Fitting a minibinder to a STAS domain

This site poses a problem of mixed chemistry. Its largely helical surface sets greasy leucines, valines and isoleucines beside positively charged lysine and arginines, so a binder must cover the former without stranding the latter. The target is a STAS domain-containing protein from Intrasporangiaceae.

Target sequence: MTVEAVRVHGERSLEVTLDPETLLQDLSGIKRKLAPILLDGHGVVSVDIGAVDSLSSVTVAALLRIKRICLARGVEMRVCNPNARNLSVMRRCGMLRAIDATASGGER

The starting binder has 63 residues and meets it through helices 1 and 3.

Starting sequence: DIFLSFIIYLYENVRTKKEKKKEMRKFKKKMAKLGLEKEYEEFKEEIEVLIEFFMSDEEEEEN

A model of the two together, with the target as the first chain:
């Protein structure tokens, strides 16, 4: 997992690239890597899963953990570069809904 | 697909180890009815590792 802070059109964003070779080990460190560089209510976290050939339980766990961190900080989360198969799986298993939970605003 | 959906369900709805065990038992019975009990046993080992990370959102901050 790599994390890089960049600016896109004057907006700060955090680019996270998931590496399926190290992702299981990376799960424990996601919060420590993200929390210090996230700004409350500002910017976007873009999670690149282009290296993920097939959506796995570890990948889902990583996305959900990143989502919880983003939700706690009021930061938007996006998932980038899913292949067509992974996008279909994400839609069918409820991953897209789970990522968009922040848009529900105040849902109990 | 069915396993990933269950992982998302656990993440969204389960906050305690007792609730996790209850849901895993229900899921095991469901998989047995579908003829997927071997797949469940392989899944069980994987999900137990992952659930520790999910549940630690509230518990690890105490450490």
């Amino acid at each position: 997992m790599t994390v890089e802070a960049v600016r896109v059109h004057g907006e700060r964003s955090l680019e996270v690239t998931l590496d399926p070779e190290t992702l299981l080990q990376d799960l424990s460190g996601i919060k420590r890597k993200l929390a210090p560089i996230l700004l409350d209510g500002h910017g976007v976290v873009s999670v690149d899963i282009g290296a993920v050939d097939s959506l796995s339980s570890v990948t889902v766990a990583a996305l959900l953990r990143i989502k919880r961190i983003c939700l706690a900080r009021g930061v938007e989360m996006r998932v980038c570069n899913p292949n067509a198969r992974n996008l279909s799986v994400m839609r069918r298993c409820g991953m897209l809904r789970a990522i968009d939970a922040t848009a529900s605003g105040g849902e109990r | 697909d069915i396993f990933l959906s269950f992982i998302i369900y656990l993440y969204e709805n389960v906050r305690t180890k007792k609730e996790k065990k209850k849901e895993m038992r229900k899921f095991k019975k469901k998989m047995a009815k579908l003829g997927l009990e071997k797949e469940y046993e392989e899944f069980k080992e994987e999900i137990e590792v992952l659930i520790e990370f999910f549940m630690s959102d509230e518990e690890e901050e105490e450490n």

Every structure and binding outcome here is computed, not measured. Each mutant is built from, and compared with, the best design so far, called the reference.

1. Problem: Does S5D/D57W improve predicted recognition of the target? Solution: Yes, modelled recognition improves. In helix 1, the binder's Ser5 rests against target Cys93, whereas Asp5 forms a salt bridge with target Arg92. In helix 3, the binder gives up Asp57's bridge to target Arg65, and Trp57 spreads over target Lys31, Leu34, Leu38, Ile66 and Ile69. A broad ring plausibly suits this greasy patch, but the pose also shifts, and neither substitution can take sole credit. Both are carried forward.

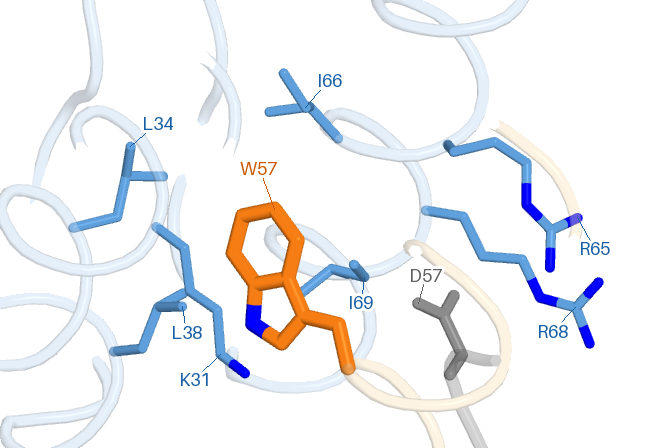
D57W near target Lys31, Leu34, Leu38 and Ile69, with the old side chain gray, the new one orange and target residues blue. Each close-up shows one of several predicted models, with close polar atoms joined by dashes; only those that persist from model to model count as bonds in the text.

2. Problem: Is E46K a predicted gain, loss or neutral change for binding? Solution: A predicted gain. The binder's Glu46 in helix 3 lies against target Leu24 and Val58, and so does Lys46. Lysine's longer hydrocarbon stem may suit these neighbors, though the contacts do not really explain the result. This mutant becomes the reference.

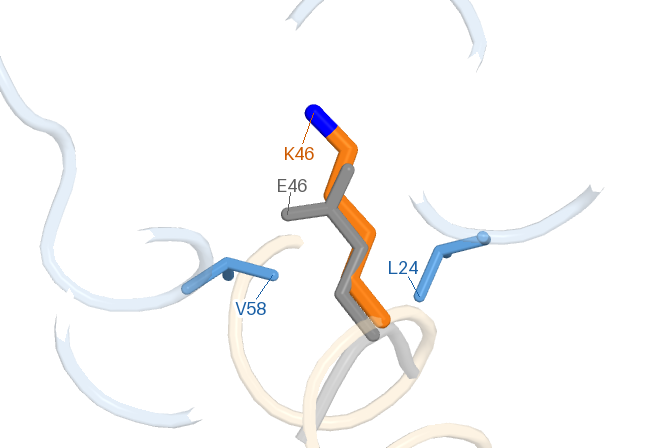
E46K beside target Leu24 and Val58.

3. Problem: Does L50M/E58L leave predicted binding better or worse than the reference? Solution: Far worse, with no reliable bound arrangement in the model. Both positions are in helix 3. The binder's Leu50 nestles among target Leu24, Val58, Ala61 and Ala62, while its Glu58 pairs with target Arg65 and Arg68 and touches Ile69. Methionine changes the shape of the first and leucine removes the charge of the second; either could be responsible.

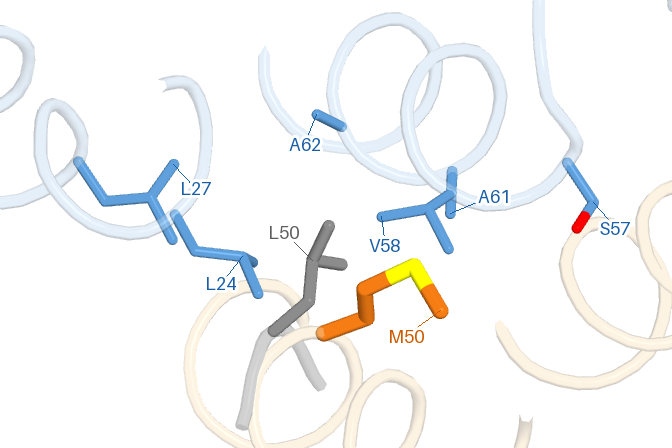
L50M overlaid on the reference pose, near target Leu24, Val58, Ala61 and Ala62.

4. Problem: Is W57G/E58A expected to improve recognition? Solution: No, predicted recognition worsens greatly, and the binder cannot be placed with confidence. Glycine removes the binder's ring from target Lys31, Leu34, Leu38 and Ile69 and tends to loosen helices. Alanine cannot keep the salt bridges to target Arg65 and Arg68. The two effects cannot be separated here.

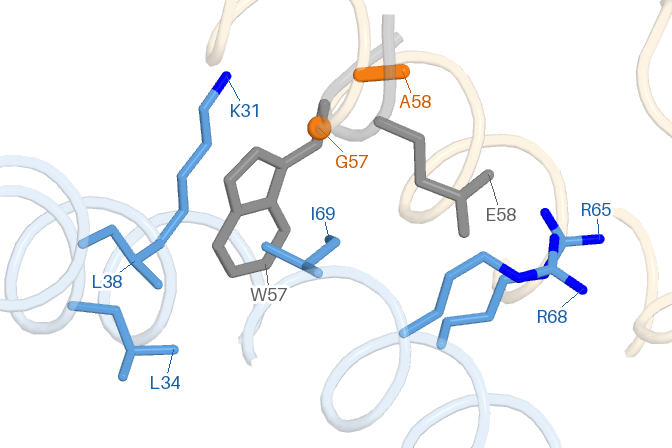
W57G/E58A overlaid on the reference pose, near target Leu34, Leu38, Arg65 and Arg68.

5. Problem: Label I8P as a gain, loss or neutral for modelled binding. Solution: A large predicted loss. The binder's Pro8 still touches target Cys93, as Ile8 does, while contact with target Val60 passes from binder Leu4 to Ile7. Proline lacks the backbone NH that a helix uses for hydrogen bonding, so a disturbed helix 1 is the likely cause.

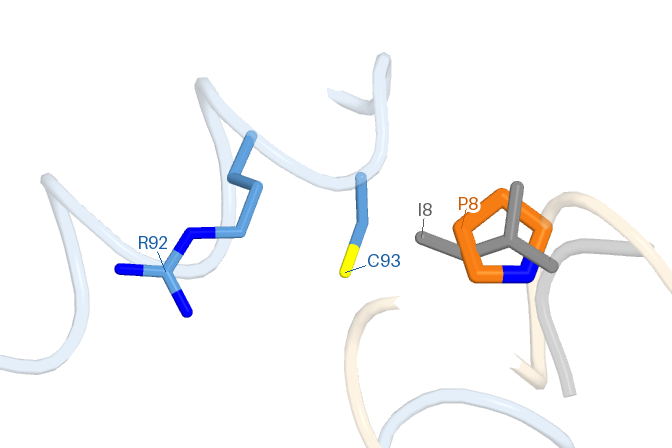
I8P beside target Arg92 and Cys93.

6. Problem: Tell me whether L50F/E58V is predicted to bind better or worse than the reference. Solution: Far worse, and no convincing complex emerges. Phenylalanine may crowd the space that binder Leu50 fills beside target Ala61 and Ala62. Valine, meanwhile, offers no charge to target Arg65 and Arg68 and is a poor helix former. Again, the blame cannot be divided.

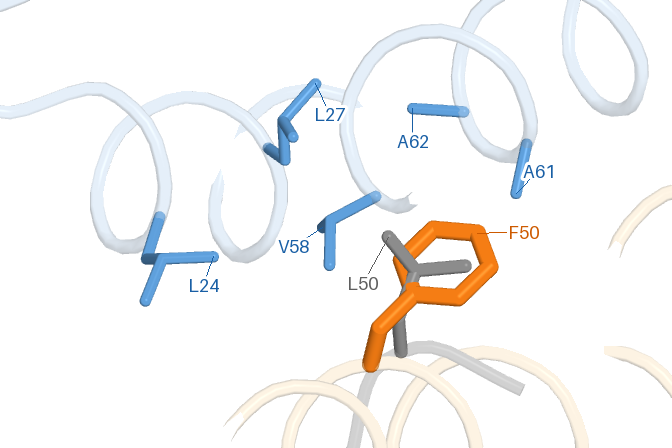
L50F near target Leu24, Val58, Ala61 and Ala62.

7. Problem: Does E12Q/F54Q confer better recognition in the model? Solution: No, predicted recognition falls sharply. The binder's Phe54, in helix 3, sits among target Leu27, Ala62, Arg65, Ile66 and Ile69. Gln54 hydrogen-bonds to Arg65 and keeps Ile69, but lets go of the rest. In helix 1, binder Glu12 has no steady partner, while Gln12 bonds to the backbone of target Arg92. The new hydrogen bonds probably cannot repay the lost hydrophobic burial, though neither substitution is tested alone.

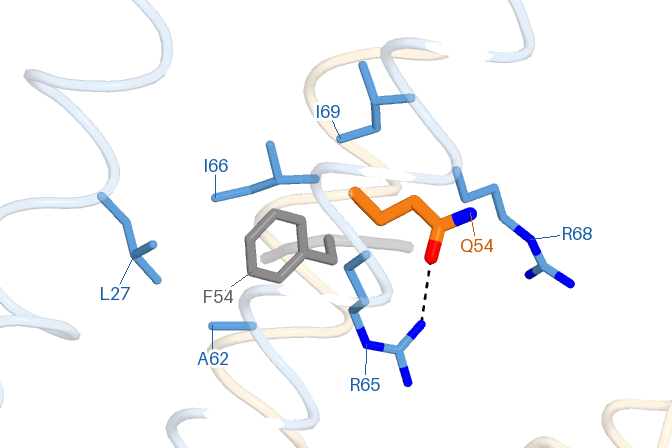
F54Q among target Leu27, Ala62, Arg65, Ile66 and Ile69.

8. Problem: Gain, loss or neutral: what is the prediction for F54W? Solution: A large loss, with no dependable placement of the binder. Tryptophan keeps the aromatic character of binder Phe54 but is bigger and carries a polar NH. The pocket lined by target Leu27, Ala62 and Ile66 seems sensitive to shape as well as greasiness.

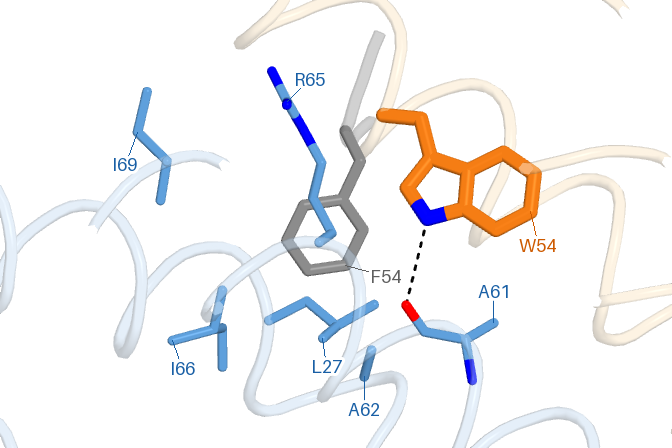
F54W near target Leu27, Ala62, Ile66 and Ile69.

9. Problem: Is binding expected to be better or worse with W57D? Solution: Far worse; the model settles on no trustworthy pose. Restoring the binder's original aspartate replaces the ring covering target Leu34, Leu38 and Ile69 with a small, charged group. Because this substitution stands alone, it shows that the reference depends on Trp57, probably for that cover.

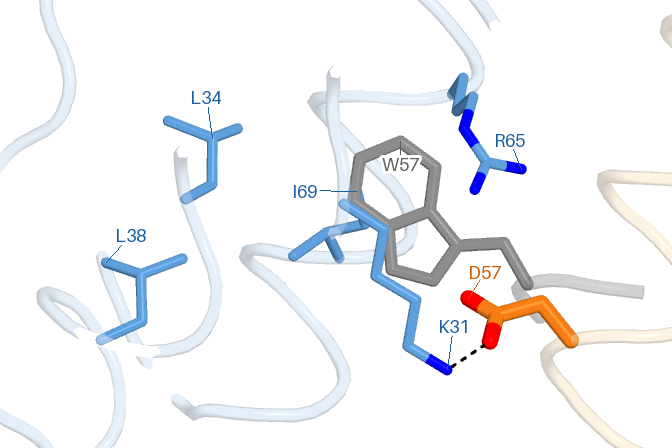
W57D near target Lys31, Leu34, Leu38 and Ile69.

10. Problem: Does E58D improve modelled recognition? Solution: No, it is predicted to be much poorer. The binder's Asp58 keeps the negative charge but is one methylene shorter. It loses the bridges to target Arg65 and Arg68 and the contact with Ile69, and only grazes Arg73. Reach apparently matters along with charge.

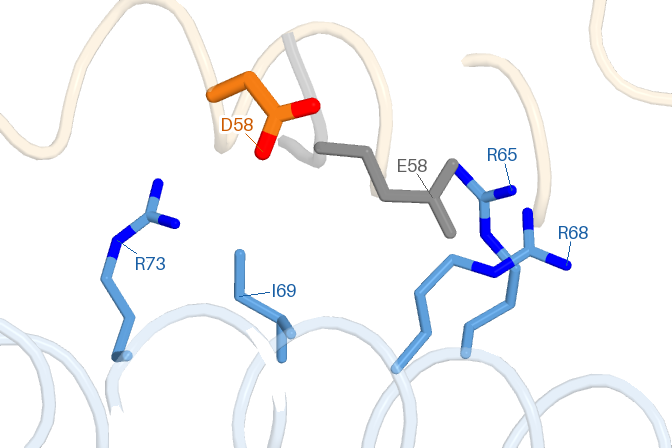
E58D near target Arg65, Arg68, Ile69 and Arg73.

11. Problem: How should R15W be labelled for predicted binding: gain, loss or neutral? Solution: A loss. The binder's Arg15, in a loop, lies near target Arg68, where like charges should repel. Trp15 removes that pairing but finds no lasting contact, while binder Tyr11 gains a hydrogen bond to the backbone of target Leu64. These contacts do not account for the decline.

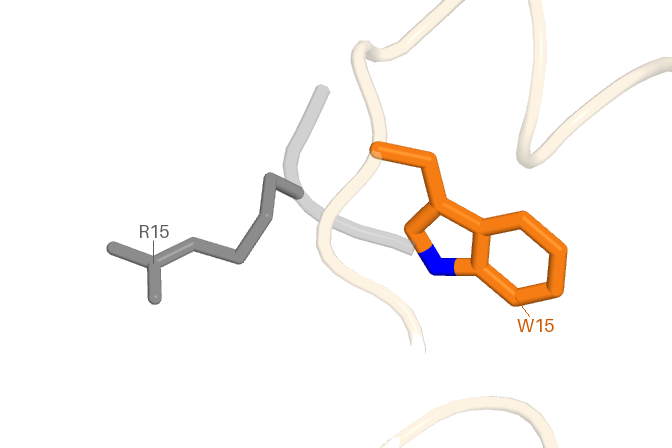
R15W, with the reference overlaid on the mutant's pose and no target residue close enough to draw.

12. Problem: Tell me whether E58R/E61K makes modelled binding better or worse. Solution: Far worse, with no credible docking predicted. The binder's Glu58 pairs with target Arg65 and Arg68, and its Glu61, further along helix 3, with target Arg73. Reversing both charges likely turns attraction into repulsion, although the share of each is unknown.

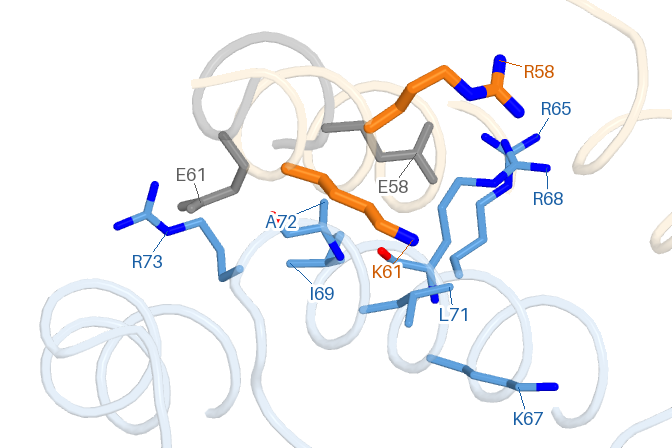
E58R/E61K overlaid on the reference pose, near target Arg65, Arg68 and Arg73.

13. Problem: Is recognition predicted to improve with E60D? Solution: No, it is essentially unaffected. The binder's Glu60 in helix 3 forms a salt bridge with target Lys31, and Asp60 keeps it. The flexible lysine can presumably accommodate a shorter partner. The reference stays as it is.

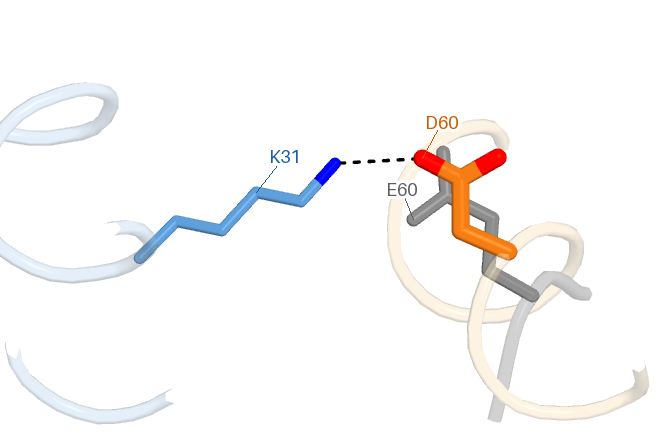
E60D beside target Lys31.

14. Problem: Classify L4I as a predicted gain, loss or neutral change. Solution: A predicted gain. In helix 1, the binder's Leu4 touches target Val60, while Ile4 also reaches target Ser56, Ser57 and Val89. Binder Ile7 picks up target Val60, and binder Phe43 meets target Ser57. Moving the branch closer to the backbone seems to seat this end more snugly. This mutant is the new reference.

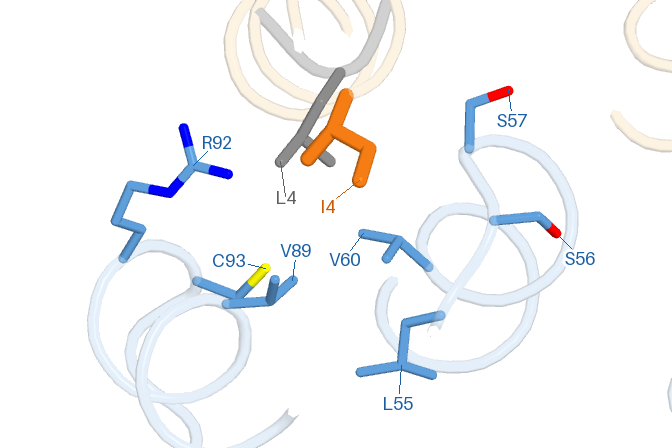
L4I near target Ser56, Ser57, Val60 and Val89.

15. Problem: Does E52D/F54W leave expected binding better or worse? Solution: Far worse in the model. Binder position 52, in helix 3, makes no steady target contact with either acid. The binder's Trp54 keeps target Leu27, Arg65 and Ile66 but loses Ala62 and Ile69, and binder Glu58 also leaves Ile69. Given mutant 8, suspicion falls on the tryptophan.

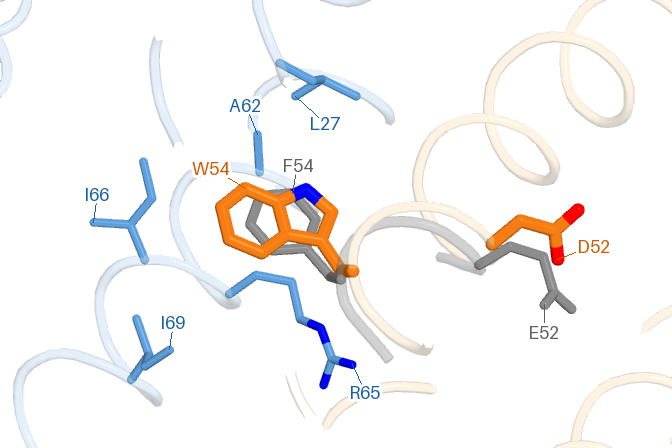
E52D/F54W, with target Leu27, Ala62, Arg65, Ile66 and Ile69.

16. Problem: Does E52D alone improve predicted recognition? Solution: No, it stays about level. Neither Glu52 nor Asp52 of the binder engages the target, which probably explains the tolerance. Binder Ile4 and Ile7 slip off target Val60 at no evident cost. The substitution is not kept.

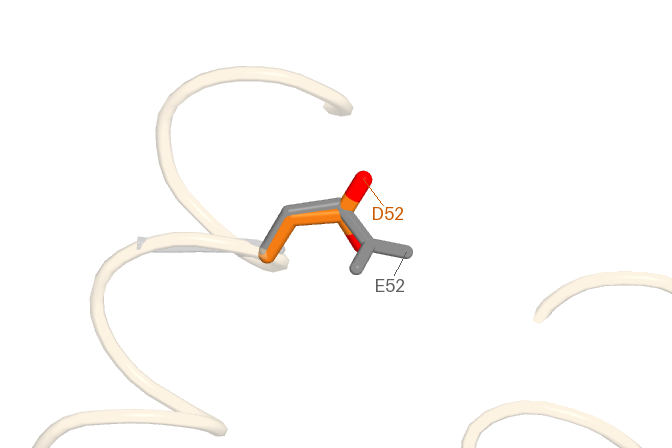
E52D, with no target residue near enough to draw.

17. Problem: On the reference that now carries Ile4, is F54W a predicted gain, loss or neutral change? Solution: A large predicted loss. The binder's Trp54 again misses target Ala62 and Ile69, and binder Glu58 again loses Ile69. The bigger ring seems to fit poorly and unsettle a neighbor, and it alone is enough to account for mutant 15.

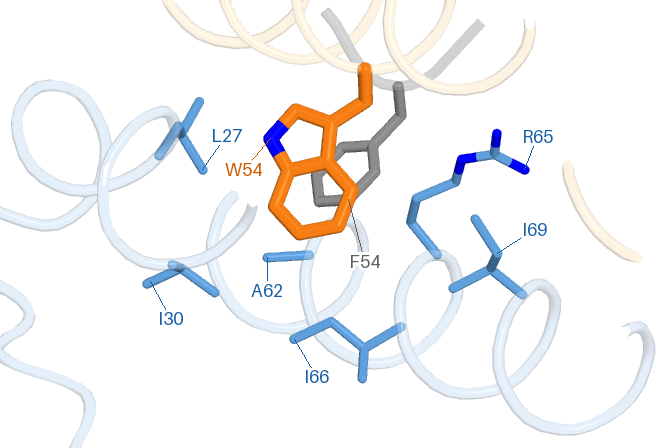
F54W among target Leu27, Ala62, Arg65, Ile66 and Ile69.

18. Problem: Tell me whether E58W is expected to bind better or worse than the reference. Solution: Far worse. The binder's Trp58 leans on target Arg68, but both salt bridges and the Ile69 contact disappear. Binder Leu50 also loses target Ala62, and binder Phe54 loses target Leu27. Together with E58D, this suggests the position needs both glutamate's charge and its length.

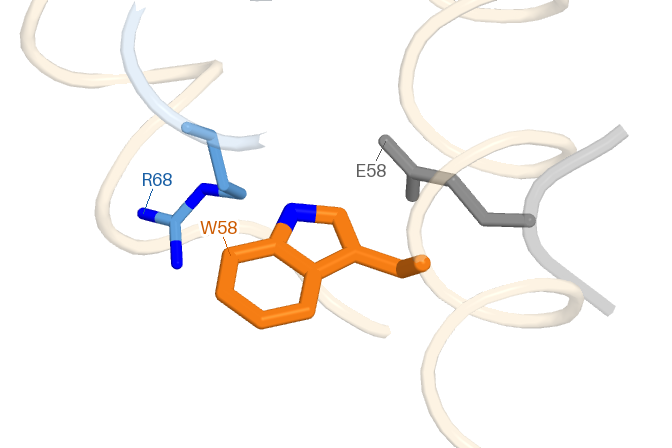
E58W beside target Arg68, with the reference overlaid on the mutant's pose.

19. Problem: Does I7V/E59Y confer improved recognition in the model? Solution: Yes, predicted recognition improves. In helix 1, the binder's smaller Val7 touches target Ser57, Val60 and Ala61, just as Ile7 does. In helix 3, neither Glu59 nor Tyr59 of the binder has a steady target partner. The contacts leave the gain unexplained, and neither substitution is isolated. Both are kept.

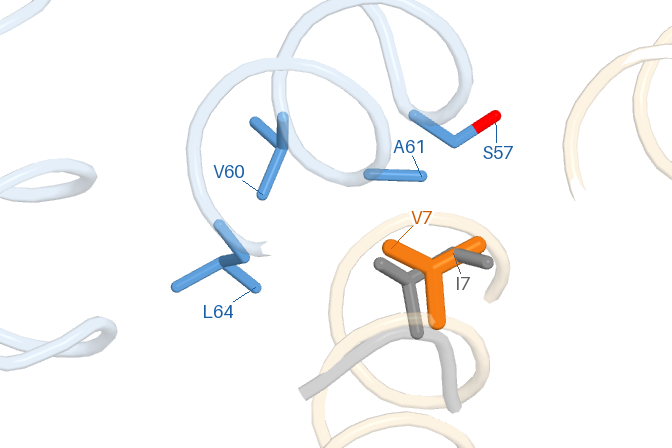
I7V near target Ser57, Val60, Ala61 and Leu64.

The best design overall is mutant 19, which carries L4I/S5D/I7V/E46K/D57W/E59Y. It is predicted to bind far better than the start, with a confidently modelled interface.

Final sequence: DIFIDFVIYLYENVRTKKEKKKEMRKFKKKMAKLGLEKEYEEFKEKIEVLIEFFMSWEYEEEN

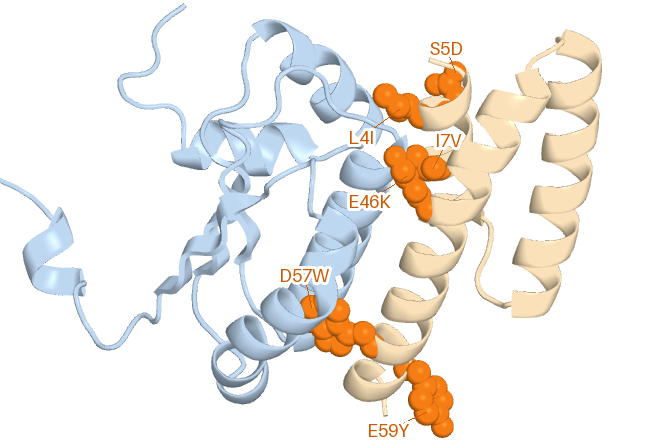
The final complex, with the target pale blue, the binder pale orange and side chains that differ from the start as orange spheres.

So what does this target want? The predictions favor a hydrophobic face on the binder's helix 3, with Phe54 against target Leu27, Ala62 and Ile66, and Trp57 over target Leu34, Leu38 and Ile69. Binder Leu50 and Phe53 extend that face, though neither is varied alone, and lysine is preferred to glutamate at binder position 46. In helix 1, they favor Ile4 beside target Ser57 and Val89, accompanied in the best design by Val7, Ile8 and Tyr11.

Around this core, the predictions favor acids facing the target's positive charges. Binder position 58 calls for glutamate, reaching target Arg65, while position 60 accepts either acid opposite target Lys31. Binder Asp5 and Glu61 add bridges to target Arg92 and Arg73, with their individual worth untested.

The models argue against proline at binder position 8, tryptophan at 15, 54 or 58, aspartate at 57 or 58, and reversing the charges at 58 and 61 together.